Mutations in a minibinder against L-fucose mutarotase

The target is L-fucose mutarotase from the Terrabacteria group.

Target sequence: MLYGPMTHPQFLRALAAAGHGSKILLADANYPHTTGVNPRCELISLNLAPGLLDVSQVLDVLKRTIPIERAEIMTPAPDADPVEIPIHDEFRAALPGVEFGEISRWDFYDAAREENVGIIVATGEQRLYGNLLLTVGVRQPGE

Starting binder sequence: SEEEKEREEILKEFREIAKEFFEYMKELAEEGNDEKQAEMFFAFLNFITELKEALEEGDFEEARQLIEDFKARLEEERQ

Here is the predicted structure of the unmutated complex.
Amino acid sequence: MLYGPMTHPQFLRALAAAGHGSKILLADANYPHTTGVNPRCELISLNLAPGLLDVSQVLDVLKRTIPIERAEIMTPAPDADPVEIPIHDEFRAALPGVEFGEISRWDFYDAAREENVGIIVATGEQRLYGNLLLTVGVRQPGE
Amino acid sequence: SEEEKEREEILKEFREIAKEFFEYMKELAEEGNDEKQAEMFFAFLNFITELKEALEEGDFEEARQLIEDFKARLEEERQ
């Protein structure tokens, strides 16, 4: 192996290239991972089995690796009844101080295809509406 | 089939390792050890990537070796 110390060279390379304002999609198991993103988006396949890994597991470690300034969650279609979506509460609790936006299901697909979405992480997340679109923030000096 | 049984067994072992791994990640977070967290996170992701490919190819010997190697590393890190 030419890059022995780099334990996940594809993901590390994609993360190192990500800059302020670029986006990372953590996609649930129902998301169309290959057709719901732009052609340049790097696919990181972590969907080993149903429920494994889930989005919160990936988020918990990713948030400690890169700065996150904004998170956008997928909401049901505009004509759907108002409903609590517990995984969204879980995301908000995991990202204190981060600005959250909501994007309805069909608009979410358009947002995920924008050219600044550079990475999609395919997970085994089984909970509905578990897609999380993250915007990379600014690294603070000396941190 | 025999292949399905082998995949199922390997995935059960993986689930146990993943549970232990995330317990370790919580321990590291409590200690504030950001460098070890990042190191082990990417090691785990690489392990998943290789395991997924081995299982898709039906290379169960490689899959079991990957599991044994990561389990041993996790035990060493936590000792």

All structures and effects on binding described here are computational predictions, not measurements.

What is the expected effect on binding of F41→L and I48→M, both in the binder's second helix? They are expected to diminish it. In the parent sequence, F41 rests against target V61, and I48 against target L46 and L53. The variant cannot be placed reliably on the target. Both replacements are hydrophobic, so shape may matter at one or both sites. The pair is dropped.

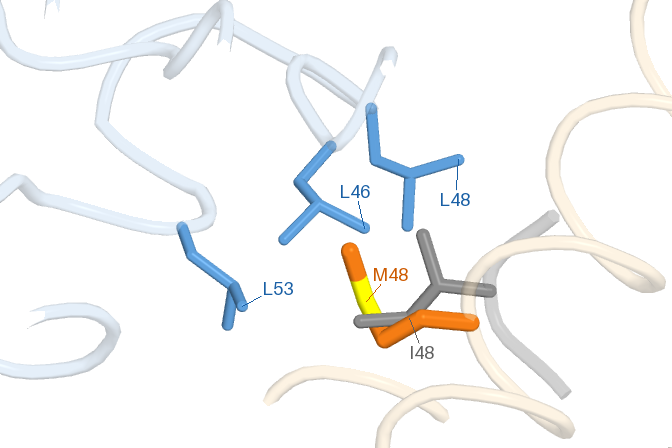
I48→M near target L46, L48 and L53, with the old side chain gray, the new one orange and target residues blue. Throughout, dashed lines are the polar contacts of just the one model drawn; some don't hold up in repeat predictions, and the text doesn't count them.

Does the binder attach better after Q37→H in helix 2? No, it is predicted to attach about as before. Glutamine hydrogen-bonds to target R64, whereas histidine bonds to target D60. One polar contact seems to substitute for the other, and Q37 stays.

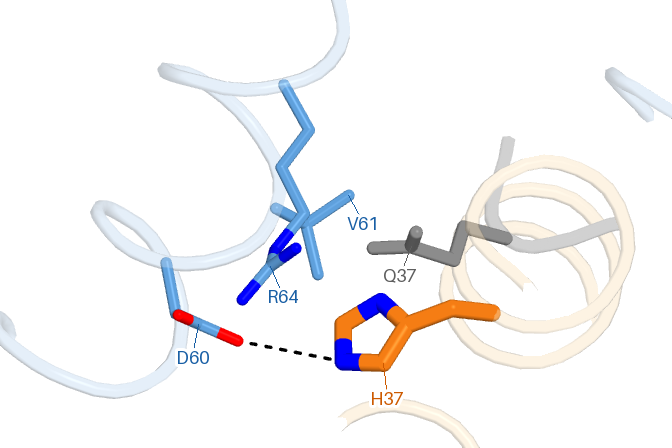
Q37→H with target D60, V61 and R64.

Would L11→H in helix 1 and L45→H in helix 2 strengthen the binder's grip? No, the modelled grip is far weaker. L11 lies against target L48 and A49, and L45 against target H8, F11 and L46. No dependable bound structure emerges with the histidines, whose polar rings probably suit these largely nonpolar patches poorly. Both leucines remain.

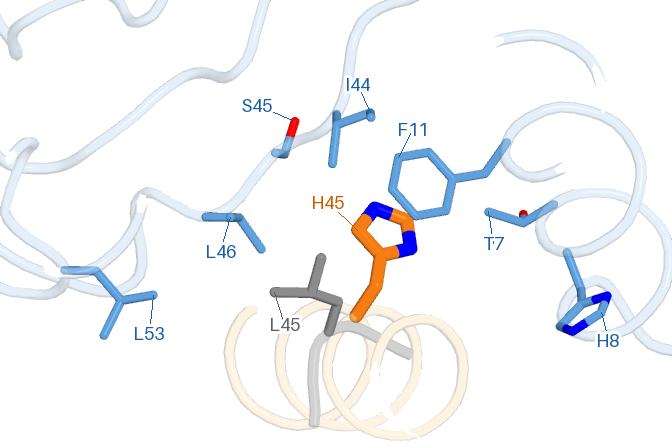
L45→H among target residues including H8, F11 and L46.

Is binding lower or higher after E39→H and F41→R in helix 2? Much lower, by prediction. E39 has no steady partner, while F41 covers target V61. Putting a charge against that valine is a plausible cause, but the variant's placement is uncertain and neither mutation is tested alone. Neither is kept.

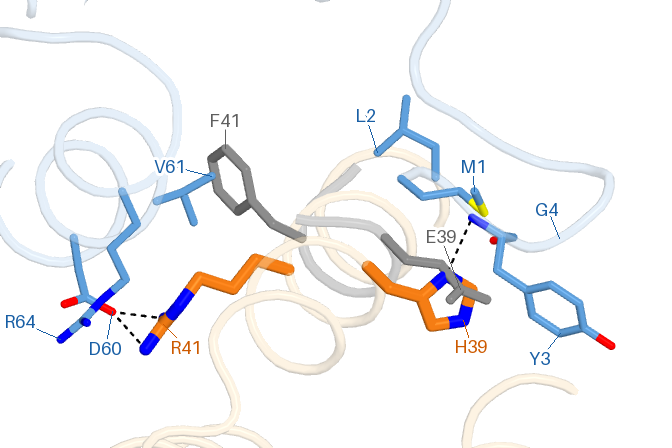
F41→R and E39→H with target residues including Y3, G4, V61 and R64.

What effect should Q37→L in helix 2 have on binding? Essentially none is expected. Leucine gives up the hydrogen bond to target R64 and instead leans on target V61 and R64, while binder A29 also reaches R64. The added packing may offset the lost bond. The parent sequence stands.

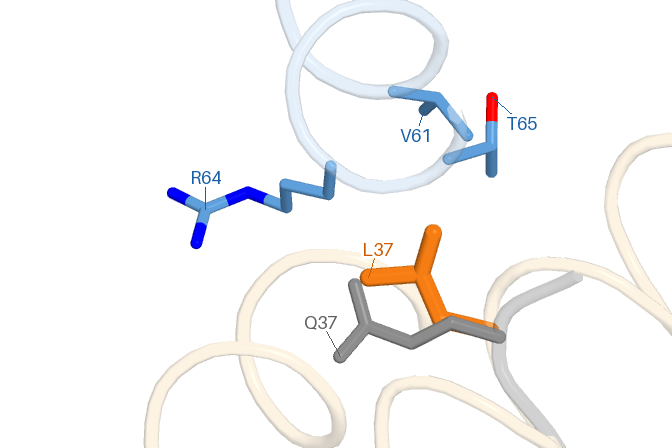
Q37→L beside target V61, R64 and T65.

After L11→W in helix 1 and T49→S in helix 2, does the binder attach better? No, it is predicted to attach less well. L11 meets target L48 and A49, and T49 hydrogen-bonds to target H8. Tryptophan may be too bulky, or serine a poorer fit, but without a trustworthy complex the cause stays open. Both mutations are discarded.

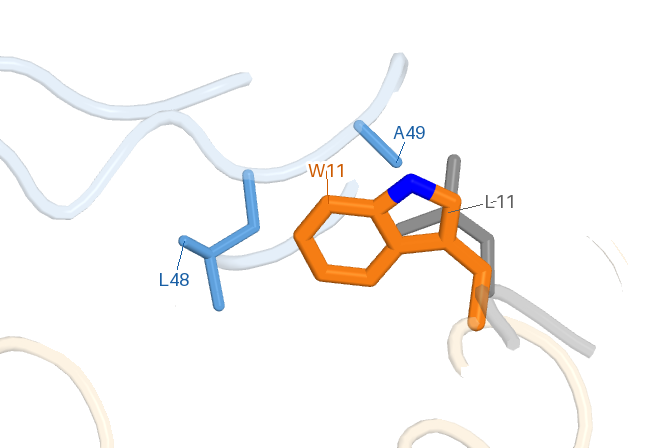
L11→W next to target L48 and A49.

Would F44→L in helix 2 tighten the grip? No, computed binding stays roughly where it was. Either side chain contacts target L53, and the variant adds a contact between binder E39 and target G4. An aromatic ring appears unnecessary here, but with no clear gain, F44 is retained.

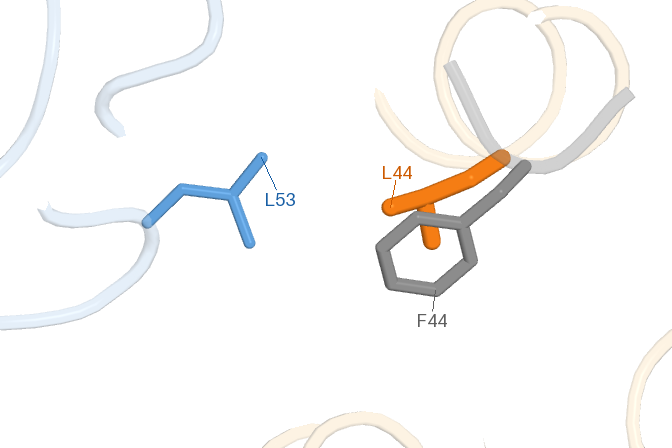
F44→L with target L53.

Is binding lower or higher after F21→Y in helix 1 plus N46→D and T49→P in helix 2? Predicted binding is much higher. F21 has no steady contact, and Y21 only grazes target V61. N46 lies against target T7 and H8, whereas D46 hydrogen-bonds to H8. P49 gives up threonine's bond to H8 and settles against target L46.

Elsewhere, binder F14 gains target L53, binder F22 shifts from L53 to V61, and binder A29 meets target R64. Binder Q37 loses its bond to R64, and binder F42 leaves target L12. Aspartate may take over the polar role while proline supplies nonpolar packing, despite its usual cost in a helix, though this step cannot divide the credit. All three mutations enter the parent sequence.

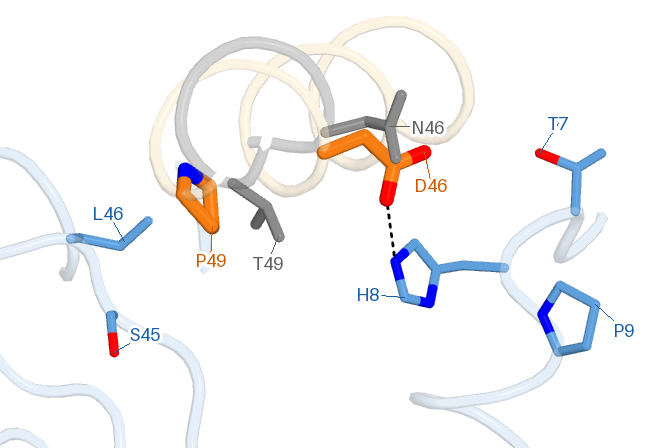
N46→D and T49→P with target T7, H8, P9, S45 and L46.

What is the expected effect of F22→N in helix 1 and K52→R in helix 2? They are expected to diminish binding greatly. F22 contacts target Q57 and V61. K52 runs along target S45, N47 and L48 and hydrogen-bonds to the N47 backbone. The variant finds no reliable position, perhaps because asparagine loses the ring's packing or arginine fits lysine's site poorly. Neither is carried forward.

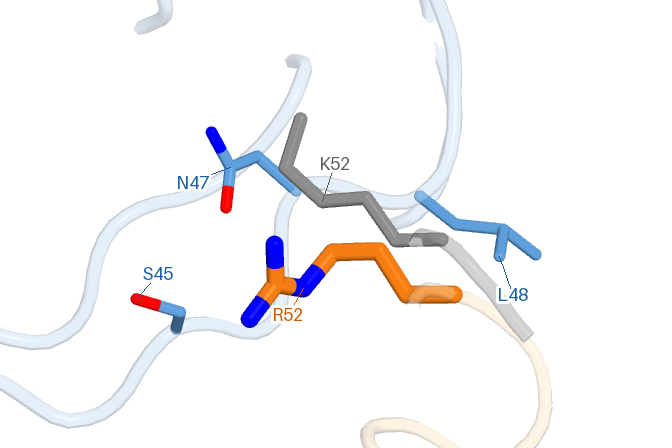
K52→R alongside target S45, N47 and L48.

Does the binder attach better with R7→A and R15→P in helix 1 and F41→Y in helix 2? No, modelled attachment is far poorer. Position 7 has no steady contact either way, and proline loses R15's contact with target L52. The binder also sits differently: F41 lies on target V61, L62 and T65, but Y41 hydrogen-bonds to target D28 and N131 and touches N30, Y31, P32 and M74 there. Proline may distort helix 1, and the hydroxyl may disfavor the original site. All three are dropped.

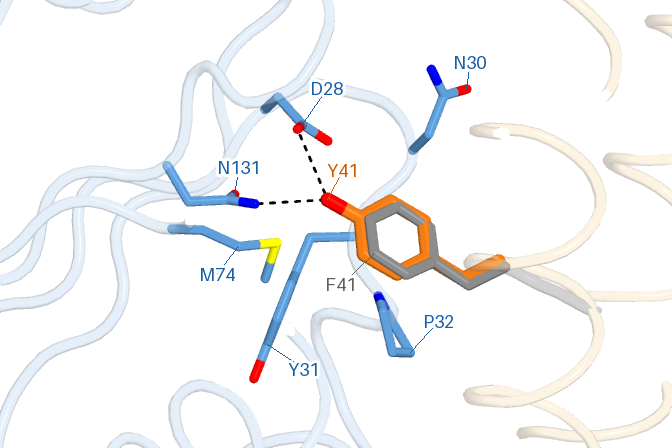
F41→Y with target residues including D28, Y31 and N131, the old binder laid onto the new pose.

Would R73→Y in helix 3 strengthen the grip? No, it is predicted to weaken it. Neither residue steadily touches the target, and although binder E35 loses target P5, the contacts do not readily explain the result. R73 stays.

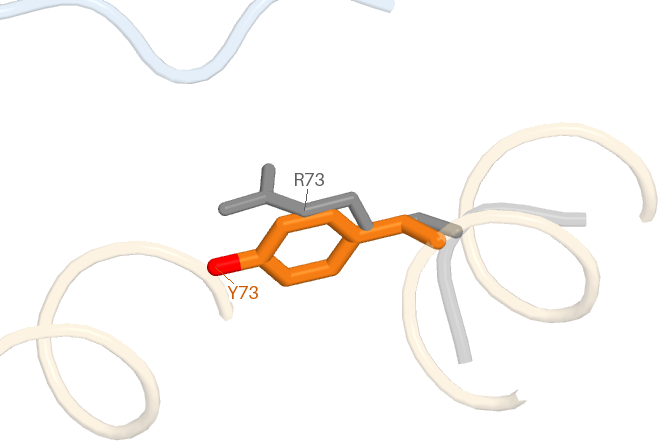
R73→Y, with no target residue close enough to be drawn.

Is binding lower or higher after E35→M and L45→Y in helix 2? Computed binding is far lower. Position 35 touches target P5 either way. Y45 keeps leucine's contacts with target F11 and L46 but exchanges target I44 for V58. Nearby, binder F42 trades target H8 for L15, and binder F41 gains target F11. The larger, more polar tyrosine may disturb the fit, though methionine could contribute. The parent sequence is unchanged.

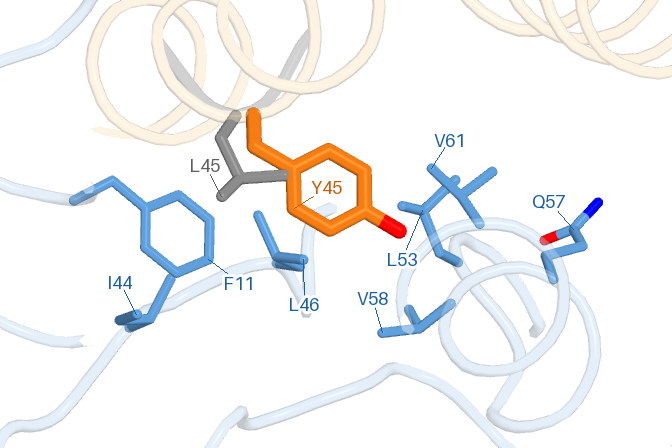
L45→Y among target residues including F11, I44, L46 and V58.

How are F41→K and F42→M in helix 2 expected to affect binding? They are expected to reduce it sharply. F41 covers target V61, L62 and T65, and F42 covers target M6, H8, F11 and T65. The variant has no convincing bound arrangement. Removing both rings while adding a charge probably undermines this mostly hydrophobic cluster, and both phenylalanines are kept.

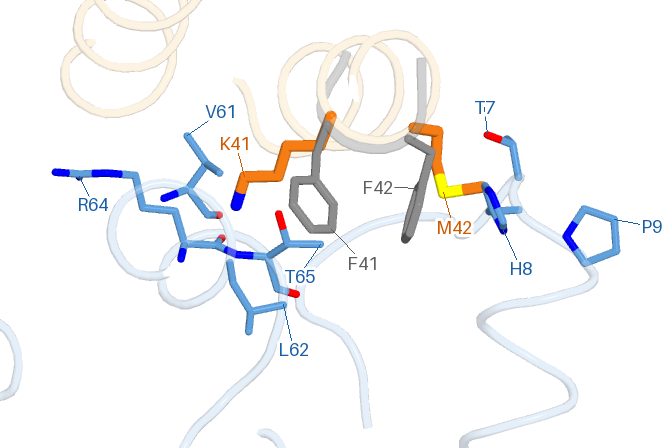
F42→M and F41→K near target H8, V61, L62 and T65, the variant laid onto the earlier design's pose.

Does the binder attach better after F41→Y alone? No, it is predicted to attach far less well. Phenylalanine nestles against target V61, L62 and T65, whereas the tyrosine variant cannot be positioned with confidence. This step isolates a single hydroxyl group, suggesting that the site lacks either room or a hydrogen-bond partner for it. F41 remains.

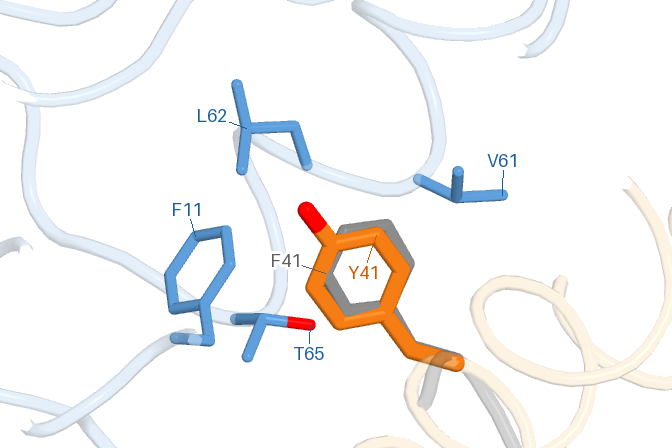
F41→Y with target F11, V61, L62 and T65, the variant laid onto the earlier design's pose.

Would P49→T in helix 2 and E62→R in helix 3 improve the grip? No, the modelled grip weakens greatly. Threonine regains its hydrogen bond to target H8 but loses proline's contact with target L46. Binder position 62 has no steady partner either way. Among other shifts, binder F42 loses target T65 and binder L45 exchanges target I44 for H8. Proline may support better packing, although the charge reversal at 62 could also matter. Both mutations are set aside.

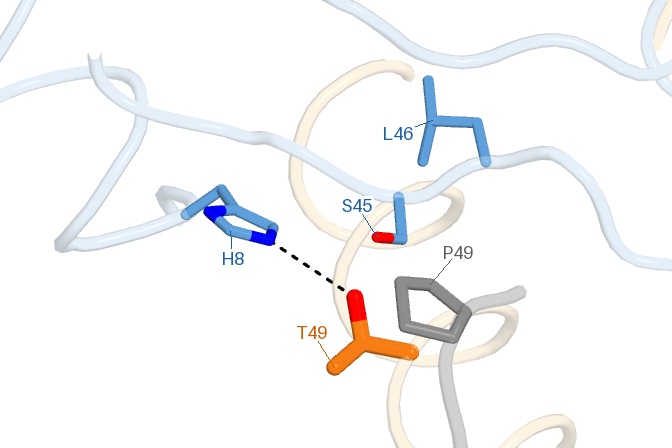
P49→T with target H8, S45 and L46.

Is binding lower or higher after M25→A in helix 1 and I48→V in helix 2? Higher, according to the prediction. M25 presses on target V61, which alanine merely brushes. V48 keeps target L46 and exchanges target L53 for L48. Meanwhile, binder Y21 closes onto V61, binder F22 regains L53, and binder D34 forms a salt bridge with target R139, although binder F42 loses target T65. The smaller side chains may let their neighbors settle closer. Both join the parent sequence.

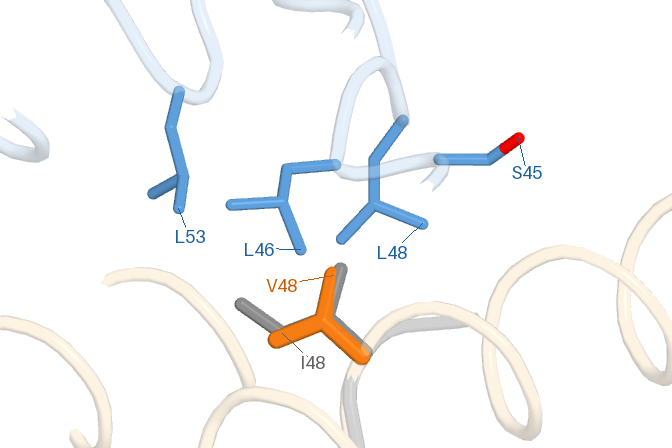
I48→V with target S45, L46, L48 and L53.

What is the expected effect of A29→D in helix 1? It is expected to enhance binding. Alanine simply touches target R64, while aspartate keeps that contact and adds a salt bridge. Binder K26 also reaches R64. The charge pairing seems to outweigh binder F22 losing target L53 and binder L45 losing target L46. D29 is carried forward.

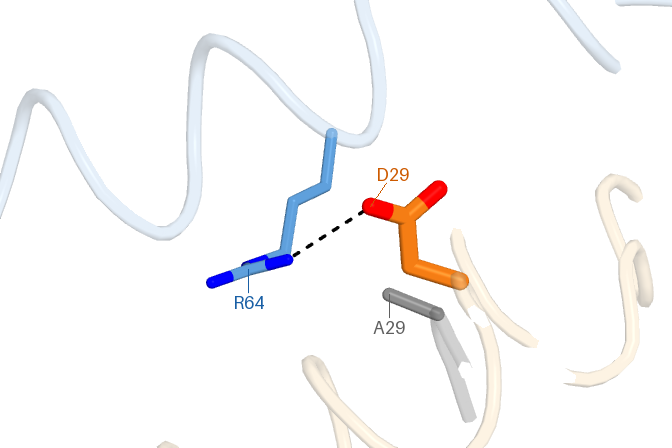
A29→D beside target R64.

Does the binder attach better after Y21→G in helix 1? No, predicted attachment is much poorer. Tyrosine lies against target V61, and glycine makes no steady contact. Binder L11 gains target A49 and binder L45 regains target L46, apparently without compensating. Glycine's flexibility may also loosen the helix. Y21 stays.

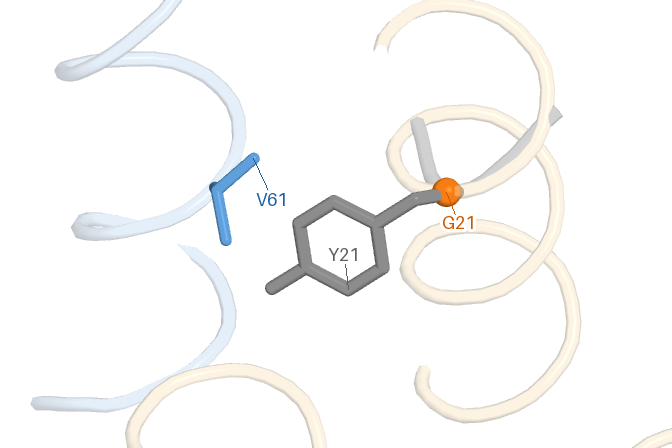
Y21→G with target V61.

The best design overall carries F21→Y, M25→A, A29→D, N46→D, I48→V and T49→P, and is predicted to bind far better than the starting binder.

Final sequence: SEEEKEREEILKEFREIAKEYFEYAKELDEEGNDEKQAEMFFAFLDFVPELKEALEEGDFEEARQLIEDFKARLEEERQ

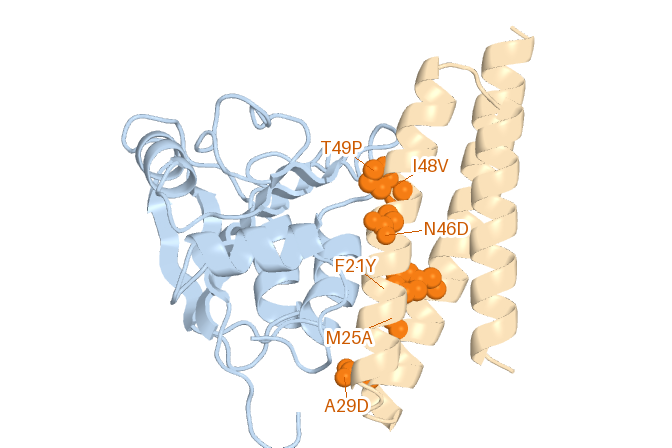
The whole final complex, with the target pale blue, the binder pale orange and side chains that differ from the start as orange spheres.

The predictions favor a closely fitted, largely hydrophobic face on helices 1 and 2. Binder position 41 prefers phenylalanine against target V61, L62 and T65, with binder Y21 and F22 adding rings around V61. Binder F42 and L45 cover target F11. Binder F14, F44, V48, P49 and L51 supply nonpolar surface for the target loop from L46 to L53, and leucine serves about equally well at 44. Smaller residues at binder positions 25 and 48 are favored as a pair.

Among polar contacts, the predictions favor aspartate at binder position 29, opposite target R64. The best design also keeps K52 against the backbone of target N47, and D46, which helps as part of a group with Y21 and P49. Binder position 37 tolerates glutamine, histidine or leucine.

The clearest things to avoid in the binder are tyrosine at 41, glycine at 21 and, less severely, tyrosine at 73. Combined mutations also caution against positive charge at 41, polar rings at 45, asparagine at 22, proline at 15 and a return to threonine at 49.